A glycine, with no side chain to cover its backbone, sits beside an aspartate in a short loop of the target, a four helix bundle protein from the Microgenomates group.

The target sequence is: MKTYDIHERIYKFTVRVIVLVNKLPKTPSNLVIITQILRSVTSMGANDQEADGTLTKKDFINKFGIVRKENKETNFWLRLIADTNSKEIEKEAIEILAEGKELVAIISSILNKTRKK

The binder is a nanobody that starts as: QVQLVESGGGSVQAGGSLRLSCAASGNIRSIALFGWFRQGPGKEREGVASIRPARGTTYYTDSVKGRFTISQDNAKNTIYLQMNSLKPEDTAMYFCAGIDERNALTGLMEDYDYWGRGTQVTVSS

The predicted pose of the binder on its target:
Amino acid sequence: MKTYDIHERIYKFTVRVIVLVNKLPKTPSNLVIITQILRSVTSMGANDQEADGTLTKKDFINKFGIVRKENKETNFWLRLIADTNSKEIEKEAIEILAEGKELVAIISSILNKTRKK
Amino acid sequence: QVQLVESGGGSVQAGGSLRLSCAASGNIRSIALFGWFRQGPGKEREGVASIRPARGTTYYTDSVKGRFTISQDNAKNTIYLQMNSLKPEDTAMYFCAGIDERNALTGLMEDYDYWGRGTQVTVSS
Repeated sequence: MKTYDIHERIYKFTVRVIVLVNKLPKTPSNLVIITQILRSVTSMGANDQEADGTLTKKDFINKFGIVRKENKETNFWLRLIADTNSKEIEKEAIEILAEGKELVAIISSILNKTRKK
Repeated sequence: QVQLVESGGGSVQAGGSLRLSCAASGNIRSIALFGWFRQGPGKEREGVASIRPARGTTYYTDSVKGRFTISQDNAKNTIYLQMNSLKPEDTAMYFCAGIDERNALTGLMEDYDYWGRGTQVTVSS
């Protein structure tokens, strides 16, 4: 996958998060985090699908702005997972979080360029 | 380098149909997004429809939704625009365009790298 296909990267990120979440033990804290991260990451993916192929600046900025917001929230939940679970889960969560942080940077750059047009 | 050649334009009565074709040649595997645009008399060029070949996802502007269909034939390297229920306001020069995957950050008109010369569609009342 090439880094400039942002929509495919977002989709793959969503899948990696879901796969990780399915591995979590069902402790009281994990049950809350699972609900929250699944909401944010699926919202991220869905809003990216809505932004994909839009033909107006206003529509793109609105939809892709939500993608950025949900990406940042998902990253927060990934950090909580990393800090509160086994070292095995921590390692995987940190790797996914690194991609999530790169995605925020890329999405921010796209939004900034789009606003300047 | 990518070349895009539109065909299928012409004159038709209101309520009629036309199918536009966009033959793509060259390094077409590098194209992440194809779009149809149009420019009517005295108007600015505007987006009509777009398609991402890899996923088959499509987008339509409100004015053509339900009447126009964008599609692809990968075997022929061709993108189509089926235009049904045509109205006089659909009269325009129609352009096929593509975005290189390296530049496919948005689907906005200014980000399209490759453009055809256009094909005229005239809808008389």

Residues are numbered sequentially along each chain, not by an antibody scheme, making that target glycine G53. All structures and effects here come from computed predictions, not measurements. Each variant is compared with the reference, the best design so far.

What do R55L and Y59F in the binder's CDR2 do? The pair is predicted to be deleterious. It removes a charge and a hydroxyl, but neither the starting design nor the variant is placed reliably on the target, so contacts cannot explain the result.

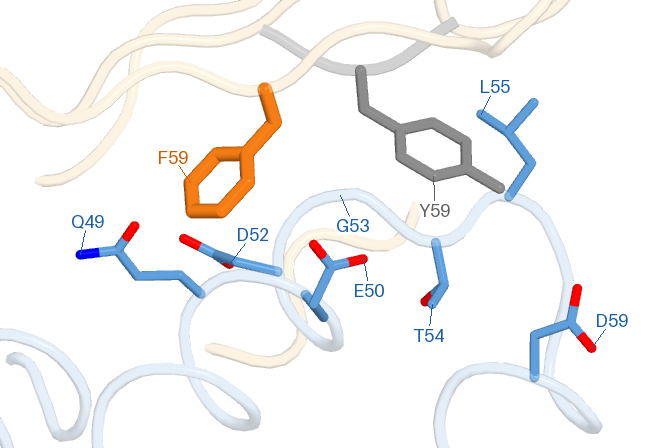
Y59F is shown near target G53, L55 and D59, with the old side chain gray, the new one orange and target residues blue. These views use one predicted model apiece and draw its polar contacts as dashes; only those that persist from model to model count as bonds in the text.

How does R52V in CDR2 fare with L105R and T106P in CDR3? Predicted binding is reduced. A positive charge moves between loops and proline restricts the backbone, but the binding geometry remains uncertain.

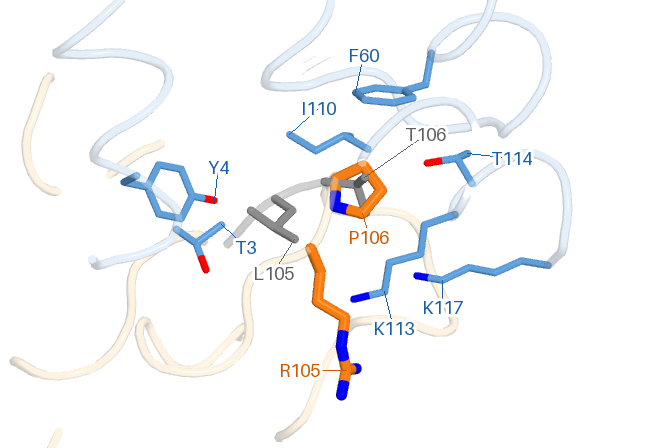
T106P and L105R are shown with target Y4, F60 and I110.

What happens with Y59E and G107R? They are predicted to impair binding. CDR2 and CDR3 each gain a charged side chain, with no dependable interface to show where either goes.

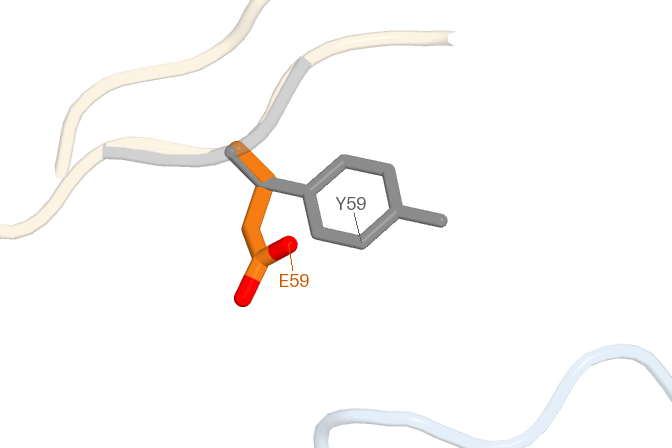
Y59E is shown with the old binder laid onto the new pose and no target residue close enough to draw.

What about S50D in CDR2 with E101W and R102D in CDR3? This variant is predicted to bind more weakly. The loops become more negative and gain a bulky ring, but without a settled pose the cause is unknown.

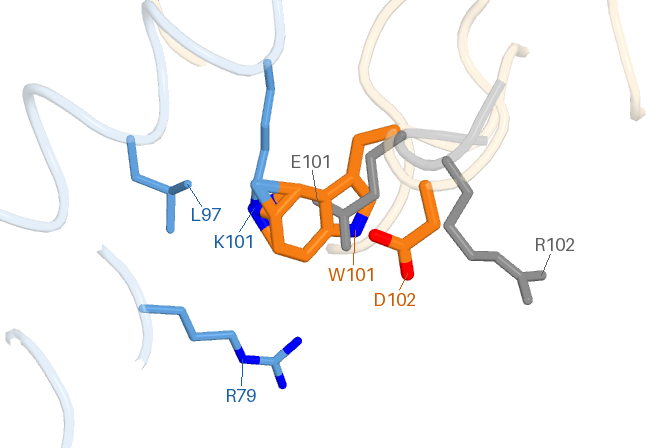
E101W and R102D are shown near target R79, L97 and K101, with the old binder laid onto the new pose.

How does S50D do alongside L105G? The combination is predicted to be deleterious. Glycine removes a hydrophobic side chain and may loosen CDR3, though no trustworthy contacts support that explanation.

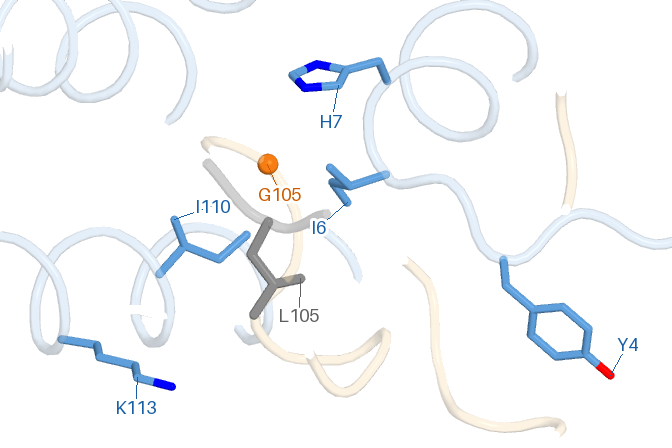
L105G is shown with target Y4, H7 and I110.

What does S50L do alone? Predicted binding is reduced. A small polar side chain becomes larger and nonpolar, and the binder's placement stays unresolved.

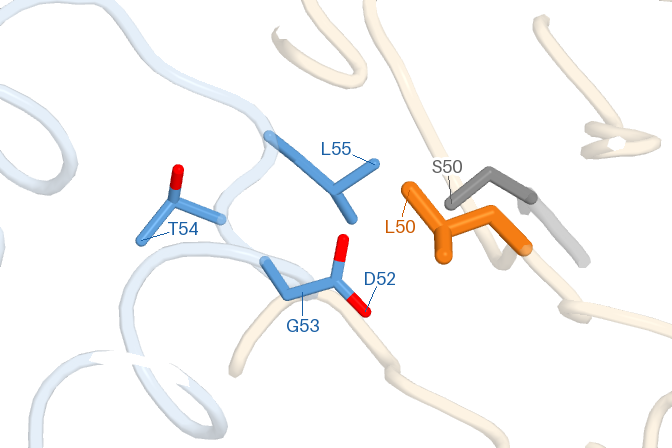
S50L is shown beside target D52, G53, T54 and L55.

What if E110G removes an acid from CDR3? The edit is predicted to be neutral. No clear binding mode emerges, and the starting design remains the reference.

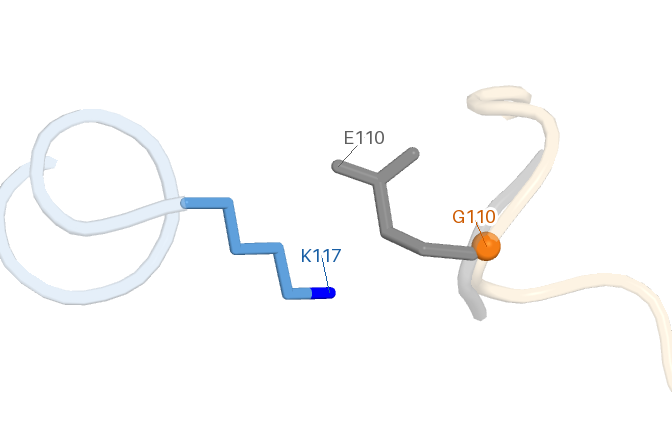
E110G is shown with target K117.

What comes of L105P and D113N, both in CDR3? They are predicted to improve binding, and both enter the reference. The binder now has a defined pose, in which its P105 rests against target I110 and forms a backbone hydrogen bond to target H7. Binder N113 makes no consistent contact. Proline may hold the loop in a suitable shape, but an indirect contribution from D113N cannot be excluded.

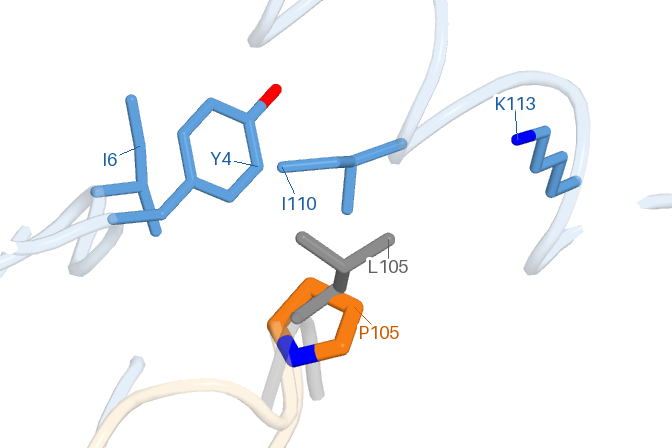
L105P is shown with target Y4, I6 and I110.

How does CDR3 respond to L108D? Predicted binding is reduced. Binder L108 lies against target T56 and K57, and with aspartate the pose becomes uncertain. Despite the nearby lysine, this spot seems to need nonpolar bulk more than an opposite charge.

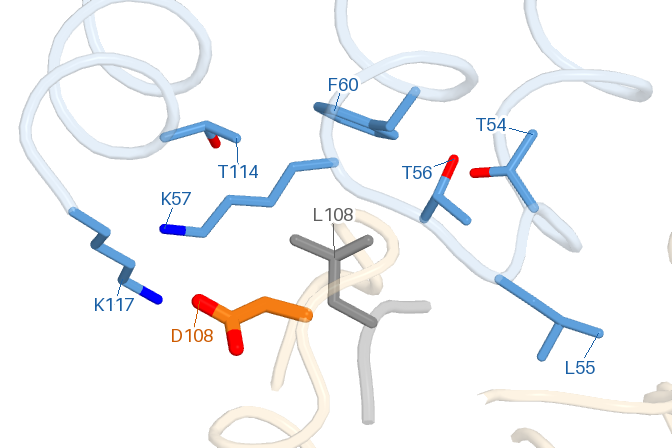
L108D is shown with target L55, T56 and K57.

What do T106R and L108P do together? They are predicted to be strongly deleterious. In the reference, binder T106 meets target F60 while binder L108 meets target T56 and K57; the variant has no reliable placement. A long charged side chain and a backbone constraint could each disturb that fit.

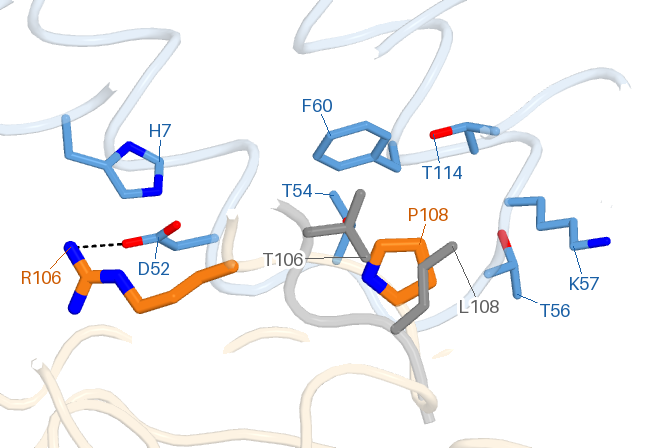
L108P and T106R are shown with target T56, K57 and F60.

And L108P with R55Q and Y59S? Predicted binding is greatly reduced, and the pose is again uncertain. Binder R55 only grazes target Y11 and Q49, but binder Y59 covers target G53, T54 and L55 and hydrogen bonds to target D59. Serine cannot span that surface, so losing the tyrosine, the leucine or both is the likely cost.

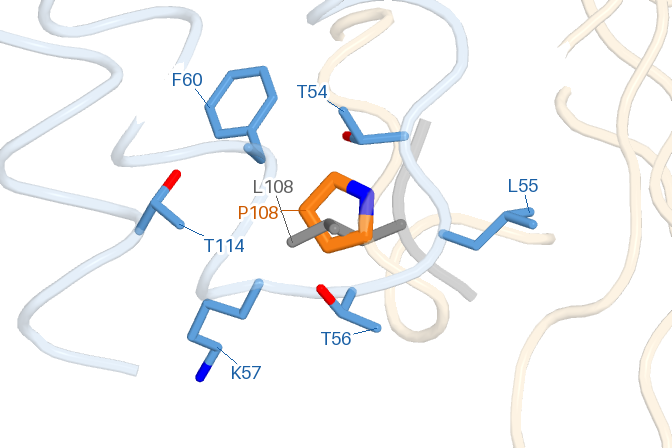
L108P is shown with target L55, T56 and K57.

What is the effect of R55P alone? It is predicted to impair binding. The arginine's faint contacts with target Y11 and Q49 disappear, and proline makes no lasting ones. So small a loss explains little; proline may instead distort CDR2.

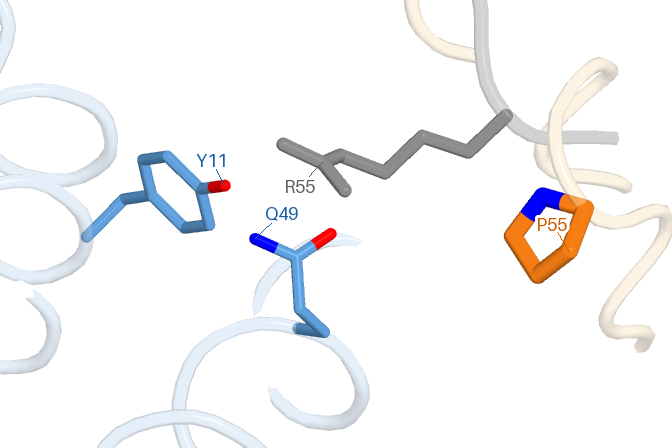
R55P is shown with target Y11 and Q49.

How do R102M, T106V and Y112W fare in CDR3? The variant is predicted to bind much more weakly. In the reference, binder R102 lies against target D5 and forms a salt bridge with target D52, binder T106 contacts target F60, and binder Y112 brushes target L55. The variant has no dependable pose. Methionine cannot keep the salt bridge, a plausible cause, although the lost hydroxyl and larger ring may also matter.

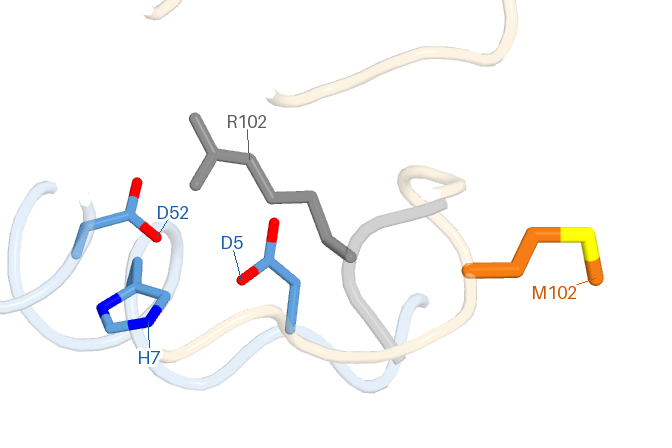
R102M is shown near target D5, H7 and D52, with the variant laid onto the earlier design's pose.

What does T106F do by itself? It is predicted to be strongly deleterious. Threonine sits against target F60, and replacing it yields an uncertain pose instead of a defined aromatic pair. The space is probably too tight for a ring.

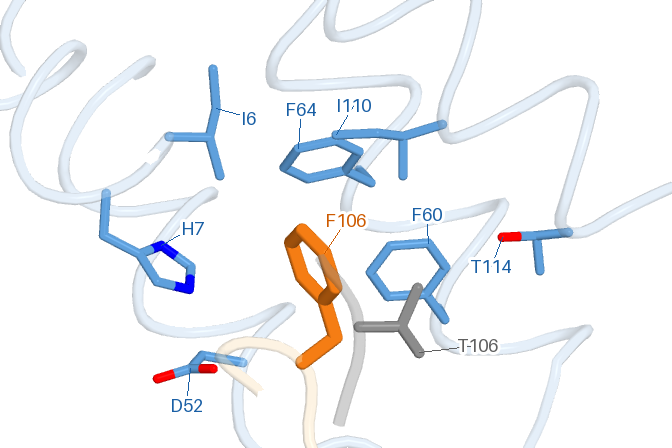
T106F is shown with target H7, F60, F64 and I110.

What follows from R55F, A104S and G107T? Predicted binding is greatly improved, and all three join the reference. Where binder G107 only skims target D52, T54 and L55, threonine fits against target G53 and hydrogen bonds to the backbone of target G53 and T54. Binder L108 also gains contact with target L55. Binder S104 lightly touches target Y4 and K117, where alanine has no regular partner, while binder F55 gives up the arginine's marginal contacts. Threonine's hold on the exposed loop backbone is the likeliest explanation, though no variant isolates it.

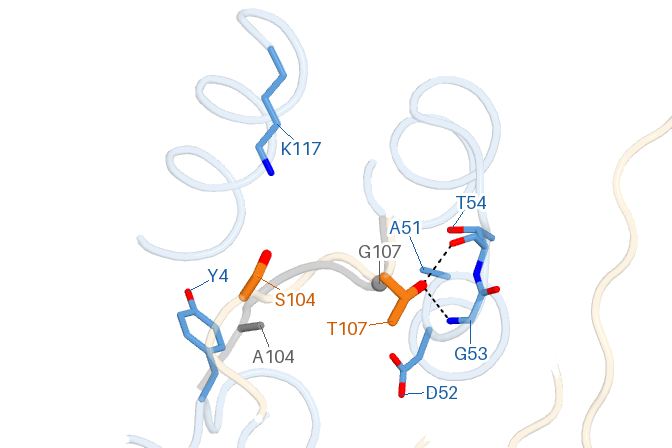
G107T and A104S are shown with target Y4, G53, T54 and K117.

What about L33F in CDR1? It is predicted to be beneficial and is carried forward. Leucine contacts target G53, whereas phenylalanine reaches both G53 and D52. A flat ring probably suits the backbone surface that glycine leaves open.

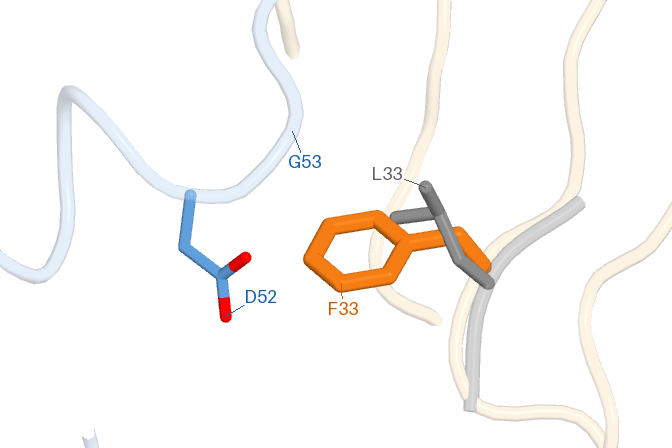
L33F is shown with target D52 and G53.

How does P105V compare with this reference? Predicted binding is reduced. Valine keeps the backbone hydrogen bond to target H7 and the contact with target I110, but trades target Y4 for I6 and F60. The new hydrophobic contacts apparently do not make up for losing Y4 or proline's rigidity.

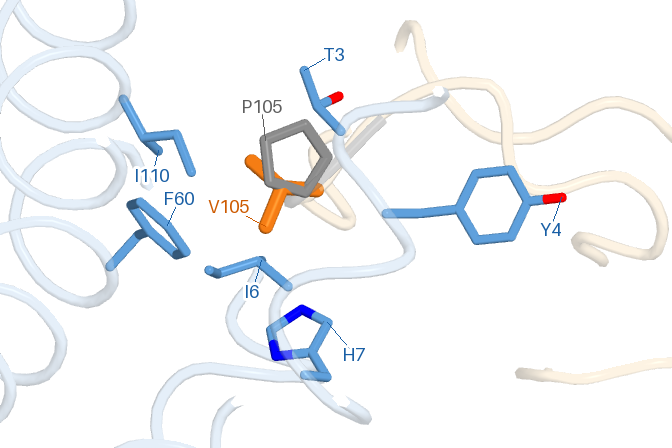
P105V is shown with target Y4, I6, H7, F60 and I110.

What if P105V comes with R52N and F55R? The variant is predicted to bind more weakly. Binder R52 forms a salt bridge with target D52 and hydrogen bonds to target Q49, including its backbone; the shorter, neutral asparagine keeps none of this. The restored binder R55 just reaches target Q49, and binder V105 contacts target I6 and I110 but loses Y4 and the bond to H7. Since P105V is unfavorable alone, the cost of R52N cannot be separated out.

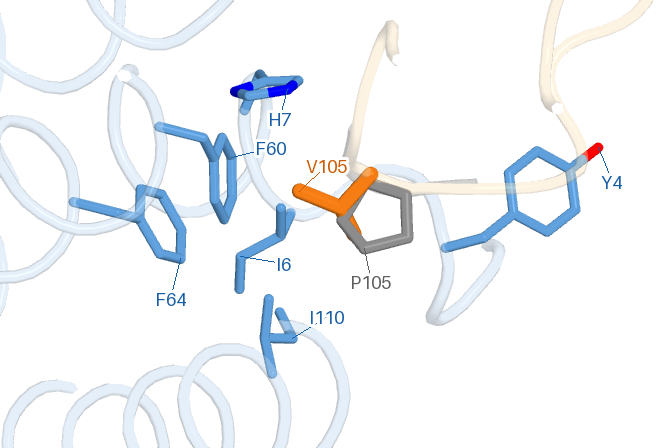
P105V is shown with target Y4, I6, H7 and I110.

The best design overall carries L33F, R55F, A104S, L105P, G107T and D113N. It has a confidently modelled interface and is predicted to bind much more tightly than the start.

Its sequence is: QVQLVESGGGSVQAGGSLRLSCAASGNIRSIAFFGWFRQGPGKEREGVASIRPAFGTTYYTDSVKGRFTISQDNAKNTIYLQMNSLKPEDTAMYFCAGIDERNSPTTLMEDYNYWGRGTQVTVSS

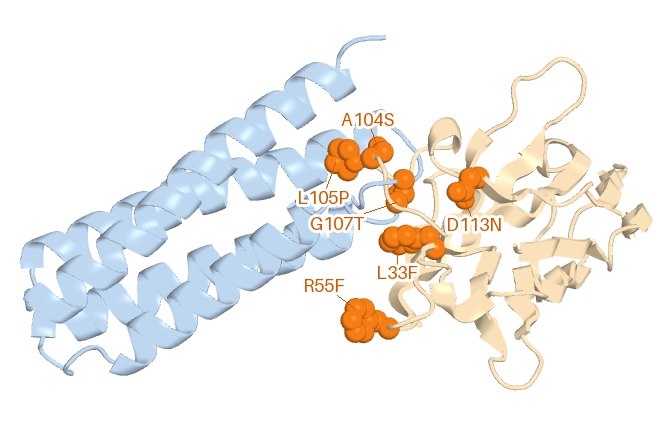
The whole complex is shown with the target pale blue, the binder pale orange and side chains that differ from the start as orange spheres.

The predictions favor a binder that surrounds the target loop from D52 to T56. Small hydroxyl side chains, binder S50 and T107, hydrogen bond to its backbone. Aromatic rings, binder F33 and Y59, lie over target G53, with the tyrosine also bonding to target D59. Binder R52 and R102 supply long, positive partners for target D52, while binder L108, Y112 and framework F37 give target L55 a hydrophobic setting. Beside the loop, the models favor proline at binder position 105, against target Y4, H7 and I110, and a compact threonine at 106, against target F60. Several of these preferences rest on modelled contacts or combined edits only.

The clearest things to avoid in the binder, each predicted to impair binding alone, are phenylalanine at 106, aspartate at 108, valine at 105, proline at 55 and, in the starting design, leucine at 50.